# Reshaping a minibinder against an ECF sigma factor

The starting design is a 63-residue helical minibinder. Its target is an RNA polymerase sigma-24 subunit of the ECF subfamily, from Frankiaceae.

Target sequence: MPASLAVPSFEALFREHHGAVLRFAQRRLGDDEAAWDVVSETFLAAWRHRQRHPATPDELRAWLYGIAGNVVRNQRRAGIRRLRLEARIVGSGLATDPTALTDEDIADETVRRDTAWQALERLSPDDREILQLAGWEGLDLHGLSVALEVSAATAKVRLHRARRRLETALAEAASTPTGAEAPASPIFQEGS

Starting binder: MKEKVEEFKEKAKKGEVTIRDFFDLLEEVEESGDEELLDEAVEAFKEILREYGRSGKLFKDEE

Co-folded model of the target and the binder:
């Protein structure tokens, strides 16, 4: 196998996408050293499977997110790492980038994070994963199909179901005896 | 092939390697069939990336 044909594309792949993979890992692990280990393992796995990489840049990033998801899941199984993510929920989906908060935001976000955390903990790992990919990584249905290795139709059904289950879990978390206060803003729902 | 892996490690300590250098090395080591050496190269890559995250200075095309 001529090795030279694959090497230039992987340098470019790493340069263009390692930052996105790093952020993916940081959102899920909350530990910078562990996040860099995810980057390393993701690109090593991608390199090992390089004969099968997708043709377009958007598909390449989604493909890398799929690999990174497997790596994160393996670390969670091997380690007893609790999800440290400070989740934000907008409508039926997860909001982007929960890692940039001020001190005042942290106080208010702590109450909201507890509700969102409780809701996410009620979801299956598969429901949580598709919501995160759609909300935090911003993947459309095609990107979800690439990352999860399913058809776009299957991704659509799974995303819709996951969003409905998130809505239910949020309603249940908001009605717990630990707080009488309703969420600060109404939840905006997108179609289904 | 051990010599190339050791040379890569020494250059990496000096901030004199690129990501292309690593994937070139990985490809060569894979072709040699030496699985133990491949593991060594992989572990060197992980260590370099951890240090890059801390300092930001391990690859030449950075800064």
């Amino acid at each position: 196998m001529p090795a030279s044909l694959a090497v230039p594309s992987f340098e470019a792949l790493f340069r263009e996408h390692h930052g996105a993979v790093l952020r993916f890992a940081q959102r899920r692990l909350g530990d910078d050293e562990a996040a860099w280990d995810v980057v390393s393992e993701t690109f090593l796995a991608a390199w090992r499977h390089r004969q099968r990489h997708p043709a377009t840049p958007d598909e390449l990033r989604a493909w890398l997110y799929g690999i990174a998801g497997n790596v994160v899941r393996n670390q969670r199984r091997a380690g007893i790492r609790r999800l440290r993510l400070e989740a934000r929920i907008v409508g039926s989906g997860l909001a982007t980038d929960p890692t940039a908060l001020t001190d005042e935001d942290i106080a208010d976000e702590t109450v909201r994070r507890d509700t969102a955390w409780q809701a996410l903990e009620r979801l299956s790992p598969d429901d949580r994963e598709i919501l995160q990919l759609a909300g935090w990584e911003g993947l459309d249905l095609h990107g979800l199909s690439v990352a999860l290795e399913v058809s776009a139709a299957t991704a659509k059904v799974r995303l819709h179901r996951a969003r409905r289950r998130l809505e239910t879990a949020l309603a249940e978390a908001a009605s717990t005896p630990t707080g009488a206060e309703a969420p600060a803003s109404p939840i905006f729902q997108e179609g289904s | 092939m051990k010599e190339k892996v050791e040379e890569f490690k020494e250059k990496a300590k000096k901030g004199e390697v690129t990501i292309r250098d690593f994937f070139d090395l990985l490809e060569e080591v894979e072709e040699s069939g030496d699985e133990e050496l491949l593991d060594e190269a992989v572990e060197a890559f992980k260590e370099i990336l951890r240090e890059y995250g801390r300092s930001g200075k391990l690859f030449k095309d950075e800064e």

The binder lays its second and third helices across a helical face of the target. From helix 2, Ile19 meets target Phe14, while Phe23 and Leu26 lean on target Trp47. From helix 3, Phe45 covers target Ser40 and Leu44, and Leu49 reaches target Phe14 and Trp36. Salt bridges surround these contacts, including binder Arg20 to target Glu11 and binder Lys46 to target Glu41.

Every structure and outcome here is a computed prediction, and none has been measured. Each step alters the best design so far, called the template, and is compared with it.

## Step 1: K46F

K46F, in helix 3, is predicted to be neutral. Lys46 lies against target Ser40 and forms a salt bridge with Glu41. The phenylalanine instead nestles among target Phe10, Phe14, Ser40, Phe43 and Leu44, a mostly greasy patch that suits a ring.

The binder shifts, bringing its Phe23 onto target Glu11 and Phe14 but pulling its Phe22 off target Leu44. Gains and losses may simply cancel, and the template stays as it is.

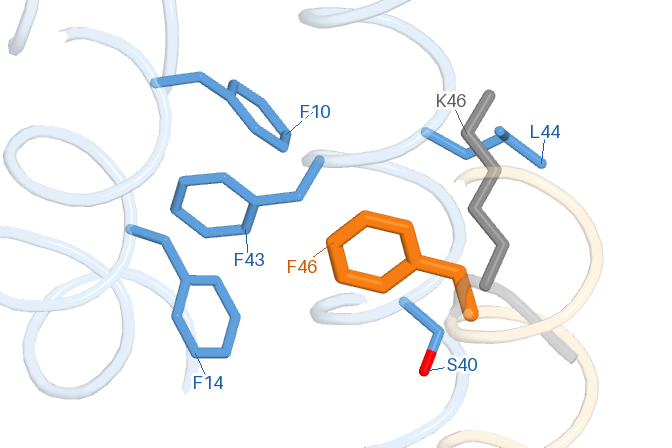
K46F with the old binder overlaid on the new pose, showing the old side chain in gray, the new in orange, and target Phe10, Phe14, Ser40, Phe43 and Leu44 in blue. Throughout, dashed lines are the polar contacts of just the one model drawn; the text follows the consensus of the predictions, so the two can differ.

## Step 2: R54N

Predicted affinity holds steady with R54N. Near the end of helix 3, Arg54 pairs with target Glu33. The shorter, uncharged asparagine rests on target Trp36 and hydrogen bonds to it, while binder Tyr52 loses its contact with that ring. This looks like an even trade, and it is not kept.

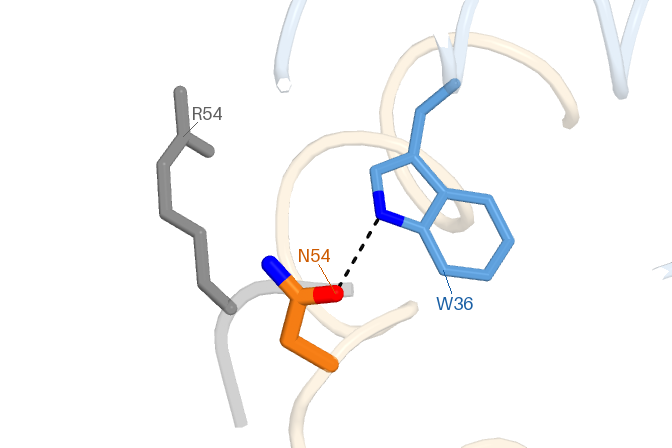
R54N beside target Trp36, with the old binder overlaid on the new pose.

## Step 3: E27Y, E30Y, G53L and R54Q

Together, E27Y, E30Y, G53L and R54Q are predicted to be severely damaging. The variant has no reliable placement on the target, so only the old contacts can guide us.

Binder Glu30 and Arg54 give up salt bridges to target Arg50 and Glu33, respectively. Glu27 and Gly53, which only graze the target, become much bulkier. Lost charge pairing or crowding could be responsible, and all four changes are dropped.

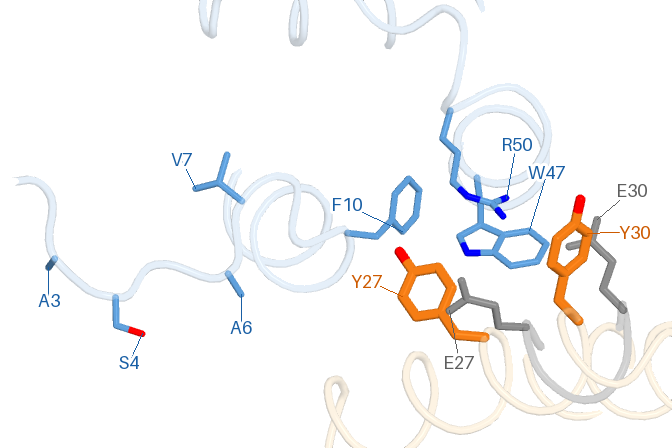
E27Y and E30Y with nearby target residues, including Val7, Phe10, Trp47 and Arg50.

## Step 4: R20H, L26S, E30D and G53F

The variant with R20H, L26S, E30D and G53F underperforms badly in silico, and its binding mode is uncertain. In the template, Arg20 pairs with target Glu11, while Leu26 and Glu30 rest on target Trp47. Histidine is shorter than arginine and usually uncharged, and serine and aspartate offer a tryptophan little nonpolar surface. Helix 2 plausibly loses its grip, though the new ring at binder position 53 may also matter.

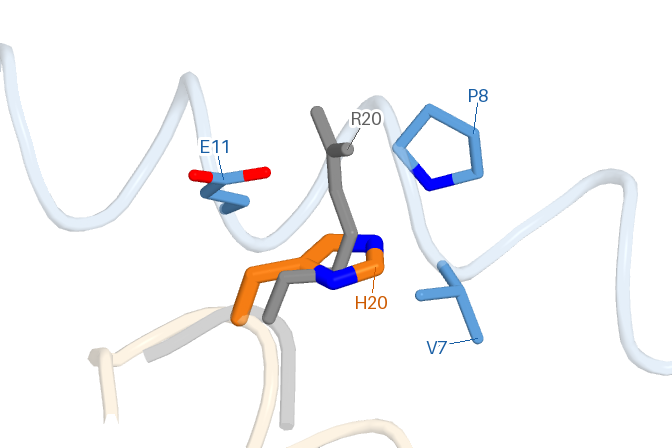
R20H near target Val7, Pro8 and Glu11, with the variant overlaid on the template's pose.

## Step 5: E27Y

On its own, E27Y is predicted to be tolerated, with no net gain. Glu27 only brushes target Val7 and Trp47, whereas the tyrosine lies against target Trp47 and Arg50. Those extra contacts bring no evident benefit, so the template keeps its glutamate. The result does suggest that E27Y alone cannot account for step 3.

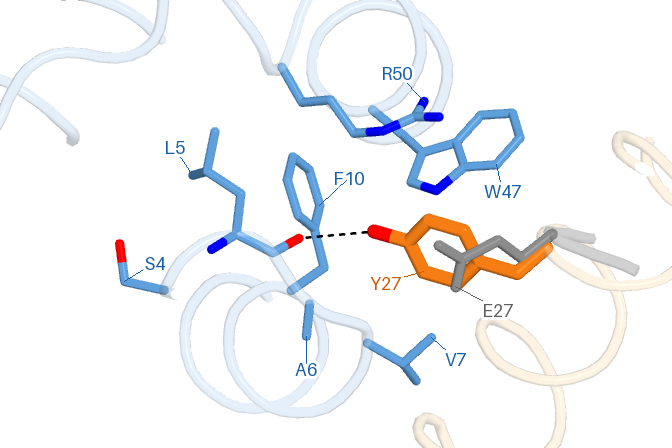
E27Y among target residues including Val7, Phe10, Trp47 and Arg50.

## Step 6: D61E

With D61E, the design is predicted to bind about as well as before. Asp61, in the binder's tail, forms a salt bridge with target Arg15 but also sits near the like charge of target Glu11. The longer glutamate makes no lasting contact. Losing an attraction and a repulsion together may leave little difference, and the change is set aside.

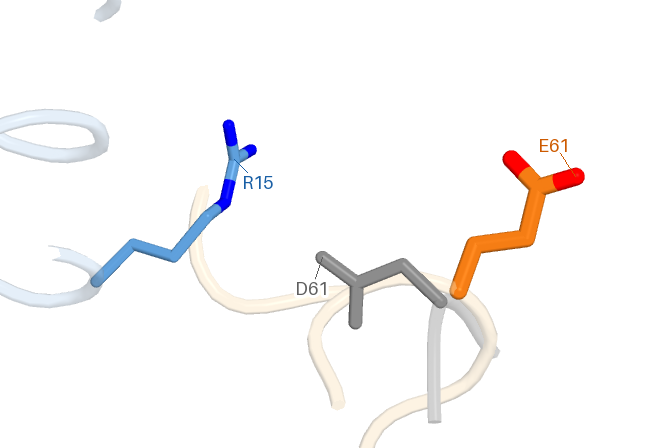
D61E beside target Arg15.

## Step 7: L38M and E62F

The pair L38M and E62F is predicted to be beneficial. Neither original residue holds a steady contact with the target. Met38, in helix 3, just reaches target Arg48, while Phe62 settles the tail against target Phe14 and His18. Binder Phe45 also gains a contact with target Phe14.

Covering exposed aromatic surface with another ring is an appealing explanation, but neither change is tried alone. Both enter the template.

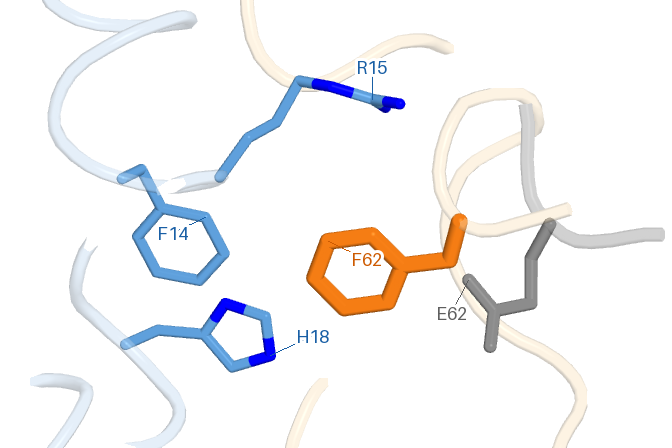
E62F with target Phe14, Arg15 and His18.

## Step 8: E27R, K46F, I48A and E63Q

Predicted affinity increases when E27R, K46F, I48A and E63Q are combined. Phe46 trades the lysine's salt bridge for the patch formed by target Phe10, Phe14, Ser40, Phe43 and Leu44, with a backbone hydrogen bond linking it to Ser40. The binder shifts, and its Arg20 lets go of target Glu11. Position 27, which had only skimmed target Trp47, now supplies an arginine that pairs with Glu11 and leans on target Val7.

Binder position 48 stays out of contact, and Gln63 only grazes target Arg15. Since K46F alone was neutral, Arg27 may make the shift worthwhile by replacing the lost bridge, though the other changes and the newer template could also contribute. All four are carried forward.

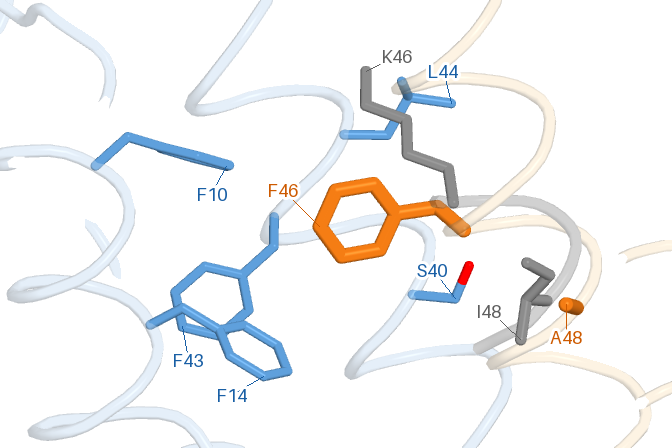
K46F and I48A with target Phe10, Phe14, Ser40, Phe43 and Leu44, the old binder overlaid on the new pose.

## Step 9: I19V, F46L, K57S and F62E

Combining I19V, F46L, K57S and F62E is predicted to be strongly deleterious, and no dependable complex emerges. Binder Ile19, Phe46 and Phe62 all touch target Phe14 in the template, while Lys57 has no steady partner. The first two shrink and the third becomes charged. Thinning the cover around one target ring from several sides is a likely cause, although the shares cannot be separated. The template stands.

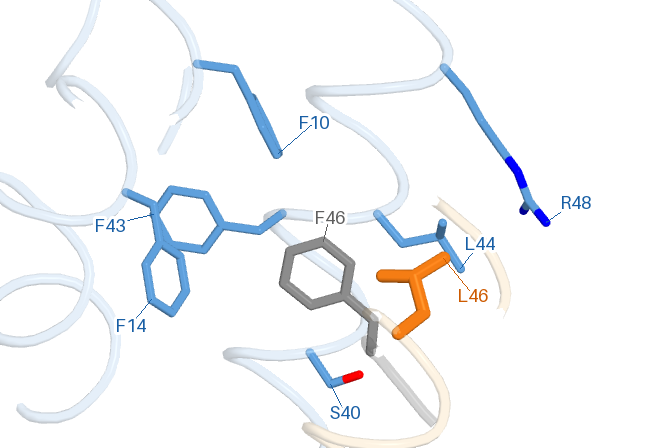
F46L near target Phe10, Phe14, Phe43 and Leu44, with the variant overlaid on the template's pose.

## Step 10: F23Y

F23Y is predicted to bind far worse. Phe23, on helix 2, sits against target Phe10, Glu11 and Phe14, and tyrosine retains only the Glu11 contact. Binder Leu26 also comes off target Trp47, and binder Phe46 off target Leu44.

The only chemical difference is a hydroxyl group. This snug, largely nonpolar site seems to accommodate it poorly, so phenylalanine stays.

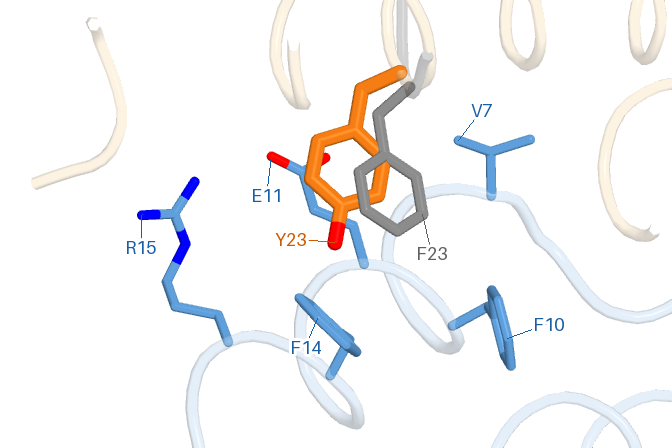
F23Y with target residues including Phe10, Glu11 and Phe14.

## Step 11: E43R

The charge reversal E43R is predicted to be neutral. Glu43, in helix 3, forms a salt bridge with target Arg48, and arginine puts a like charge there instead. The contacts alone would suggest a penalty. Perhaps the pair is exposed enough for water to screen it. The template keeps Glu43.

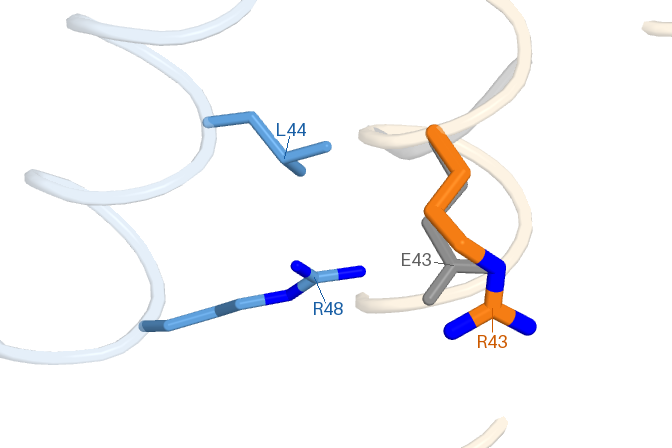
E43R near target Leu44 and Arg48.

## Step 12: D39R, L49N, G53A and F59H

Predicted affinity decreases sharply with D39R, L49N, G53A and F59H, and the variant finds no convincing position on the target. In the template, Asp39 hydrogen bonds to target Trp47. Leu49 covers target Phe14, Trp36 and Ser40, Phe59 lies on target His18 and Trp36, and Gly53 sits at the edge of Trp36.

Making two hydrophobic neighbors of Trp36 more polar could be costly, as could losing the hydrogen bond. None of these changes is retained.

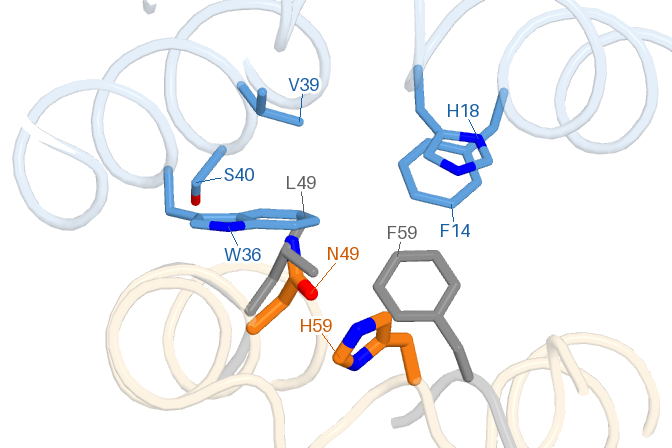
L49N and F59H near target Phe14, His18, Trp36 and Ser40, with the variant overlaid on the template's pose.

## Step 13: L26D and E30V

L26D with E30V underperforms the template by a wide margin in silico, leaving the binding mode unresolved. Leu26 rests on target Val7 and Trp47, while Glu30 now hydrogen bonds to the backbone of Val7. Aspartate brings a charge to a greasy contact, and valine's side chain cannot hydrogen bond. As in step 4, these two positions change together, so either could be at fault. Both changes are dropped.

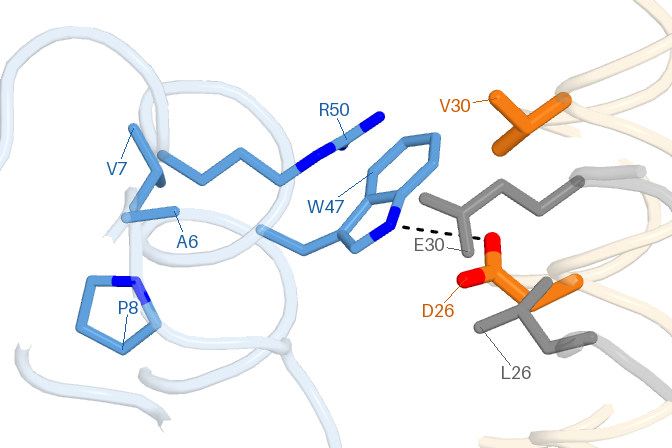
L26D and E30V near target residues including Val7, Trp47 and Arg50.

## Step 14: F23Q

F23Q is predicted to be highly damaging, with no trustworthy docking left to inspect. Glutamine replaces the ring that lay against target Phe10, Glu11 and Phe14 with a flexible, polar side chain. Taken with F23Y, this suggests that the site wants a nonpolar ring, and that even an uncharged polar group is unwelcome. Phe23 remains.

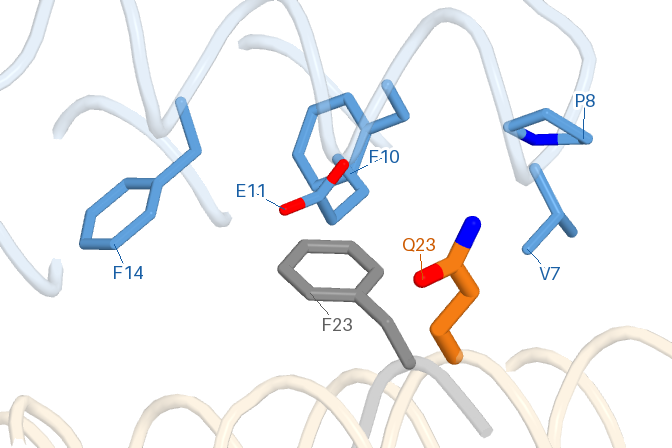
F23Q with target residues including Phe10, Glu11 and Phe14.

## Step 15: A41L

A41L outperforms the template in silico. Neither alanine nor leucine at this helix 3 position makes a steady contact with the target, so the interface does not explain the gain. Leucine might improve packing within the binder, but that is conjecture. The change joins the template.

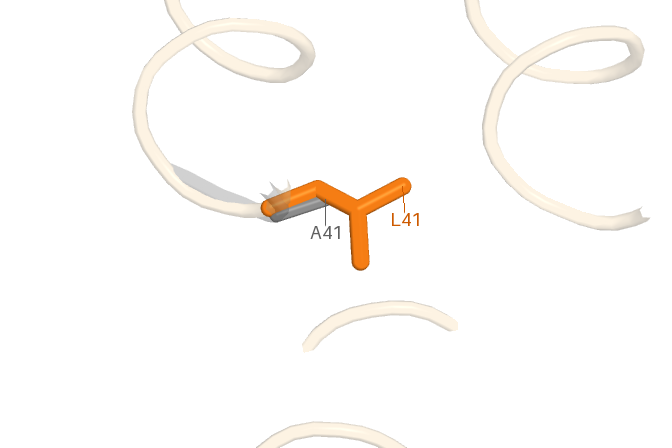
A41L, with no target residue close enough to be drawn.

## Step 16: R27N, E43Q, G53W and F62Q

A design carrying R27N, E43Q, G53W and F62Q is predicted to bind much worse. Binder positions 27 and 43 lose their salt bridges to target Glu11 and Arg48, and Gln62 abandons the phenylalanine's place on target Phe14 and Arg15. Trp53 presses against target Asp32 and Trp36, which glycine scarcely approached, but binder Arg50 loses its bonds to target Ser40 and Glu41.

The new tryptophan contacts evidently do not make up for the rest. Given step 11, the Glu43 bridge is the least likely culprit. The set is discarded.

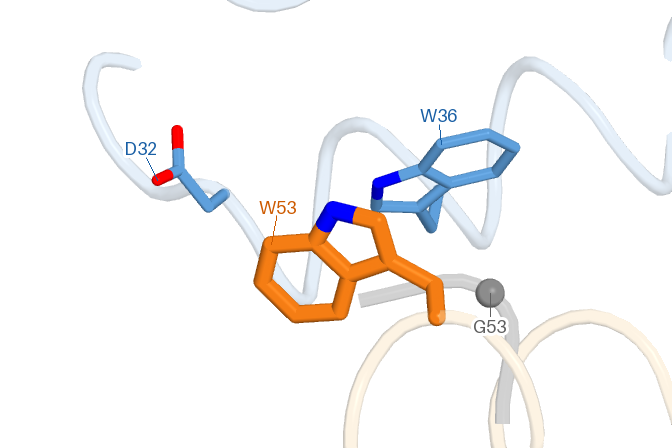
G53W against target Asp32 and Trp36.

## Step 17: F46Y and R50A

Taken together, F46Y and R50A are predicted to be very deleterious. Tyr46 leaves target Phe10, Phe14 and Phe43 and hydrogen bonds to target Glu41 instead. Ala50 makes no steady contact, where arginine had bridged target Asp37 and Glu41.

The binder slides toward its starting arrangement, with its Phe23 back on target Trp47 and its Arg27 parted from target Glu11. The hydroxyl may disfavor the aromatic patch, or the missing arginine may release helix 3. The template is unchanged.

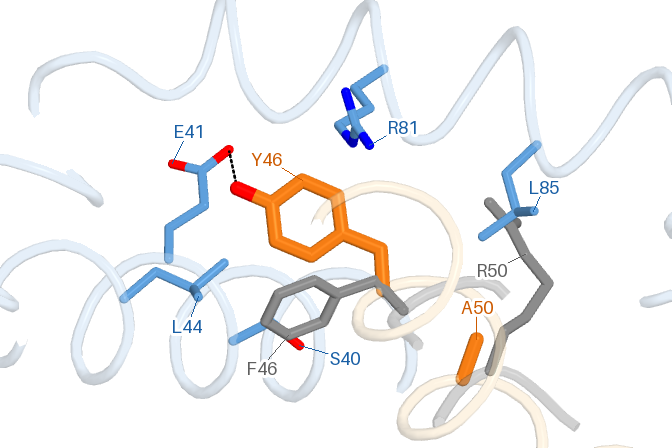
F46Y and R50A near target residues including Ser40, Glu41 and Leu44, with the old binder overlaid on the new pose.

## Step 18: F59L

F59L is predicted to be tolerated, without improving on the template. Phe59, in the tail, lies on target His18 and Trp36. Leucine keeps Trp36 and exchanges His18 for Phe14, while binder Phe23 loses touch with Phe14. Hydrophobic bulk seems sufficient here even without a ring. The change is not adopted.

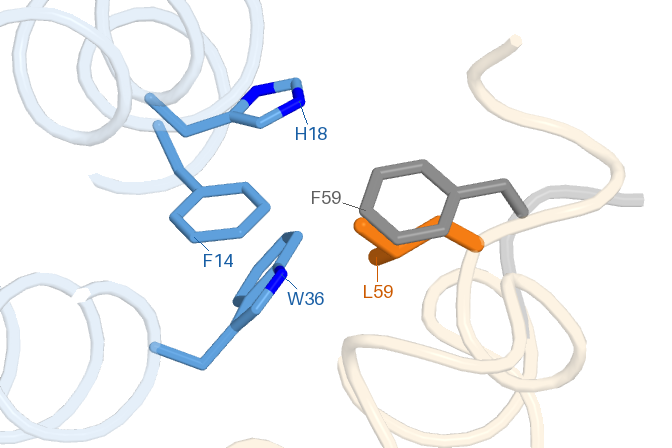
F59L with target Phe14, His18 and Trp36.

## The final design

The best design is the template from step 15, which carries E27R, L38M, A41L, K46F, I48A, E62F and E63Q. It far outperforms the starting design in silico, and its interface is modelled with confidence.

Final binder: MKEKVEEFKEKAKKGEVTIRDFFDLLREVEESGDEELMDELVEAFFEALREYGRSGKLFKDFQ

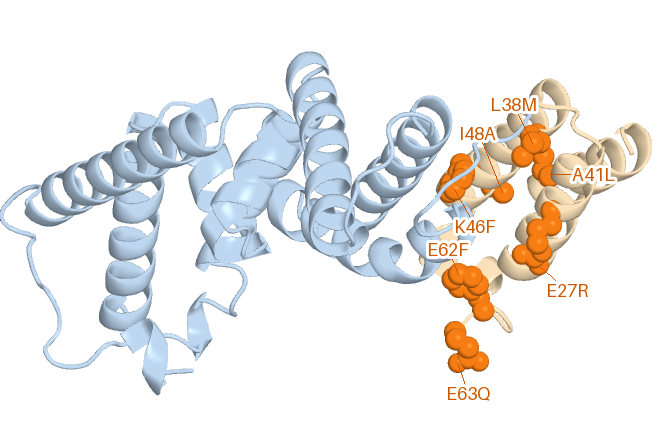
The final complex, with the target in pale blue, the binder in pale orange and the side chains that differ from the start as orange spheres.

## What this target wants from a binder

Above all, the predictions favor nonpolar cover for the target's aromatic residues. Binder Phe23 and Phe46 both meet target Phe10 and Phe14, with Ile19, Leu49 and Phe62 completing the ring of contacts around Phe14. The evidence is clearest at position 23, where tyrosine and glutamine each cause a large predicted loss. Phenylalanine at 46 appears to pay off only alongside other changes.

To either side, the favored design covers target Trp47 with Leu26, Met38 and Val42, adding a hydrogen bond from Asp39. It covers target Trp36 with Leu49, Arg54 and position 59, where phenylalanine or leucine will do. Away from the interface, leucine is preferred to alanine at binder position 41.

The predictions also favor designs with arginines facing the target's acidic residues: binder Arg27 at Glu11, and binder Arg50 at Asp37 and Glu41. Neither is tested alone, and some salt bridges are dispensable, as changes at binder positions 43, 54 and 61 show.

What the predictions disfavor most clearly is a polar group at binder position 23. Smaller or more polar residues at 26, 46, 49 and 62 are also suspect, as is anything larger than glycine at 53, though those losses all come from steps that change several residues at once.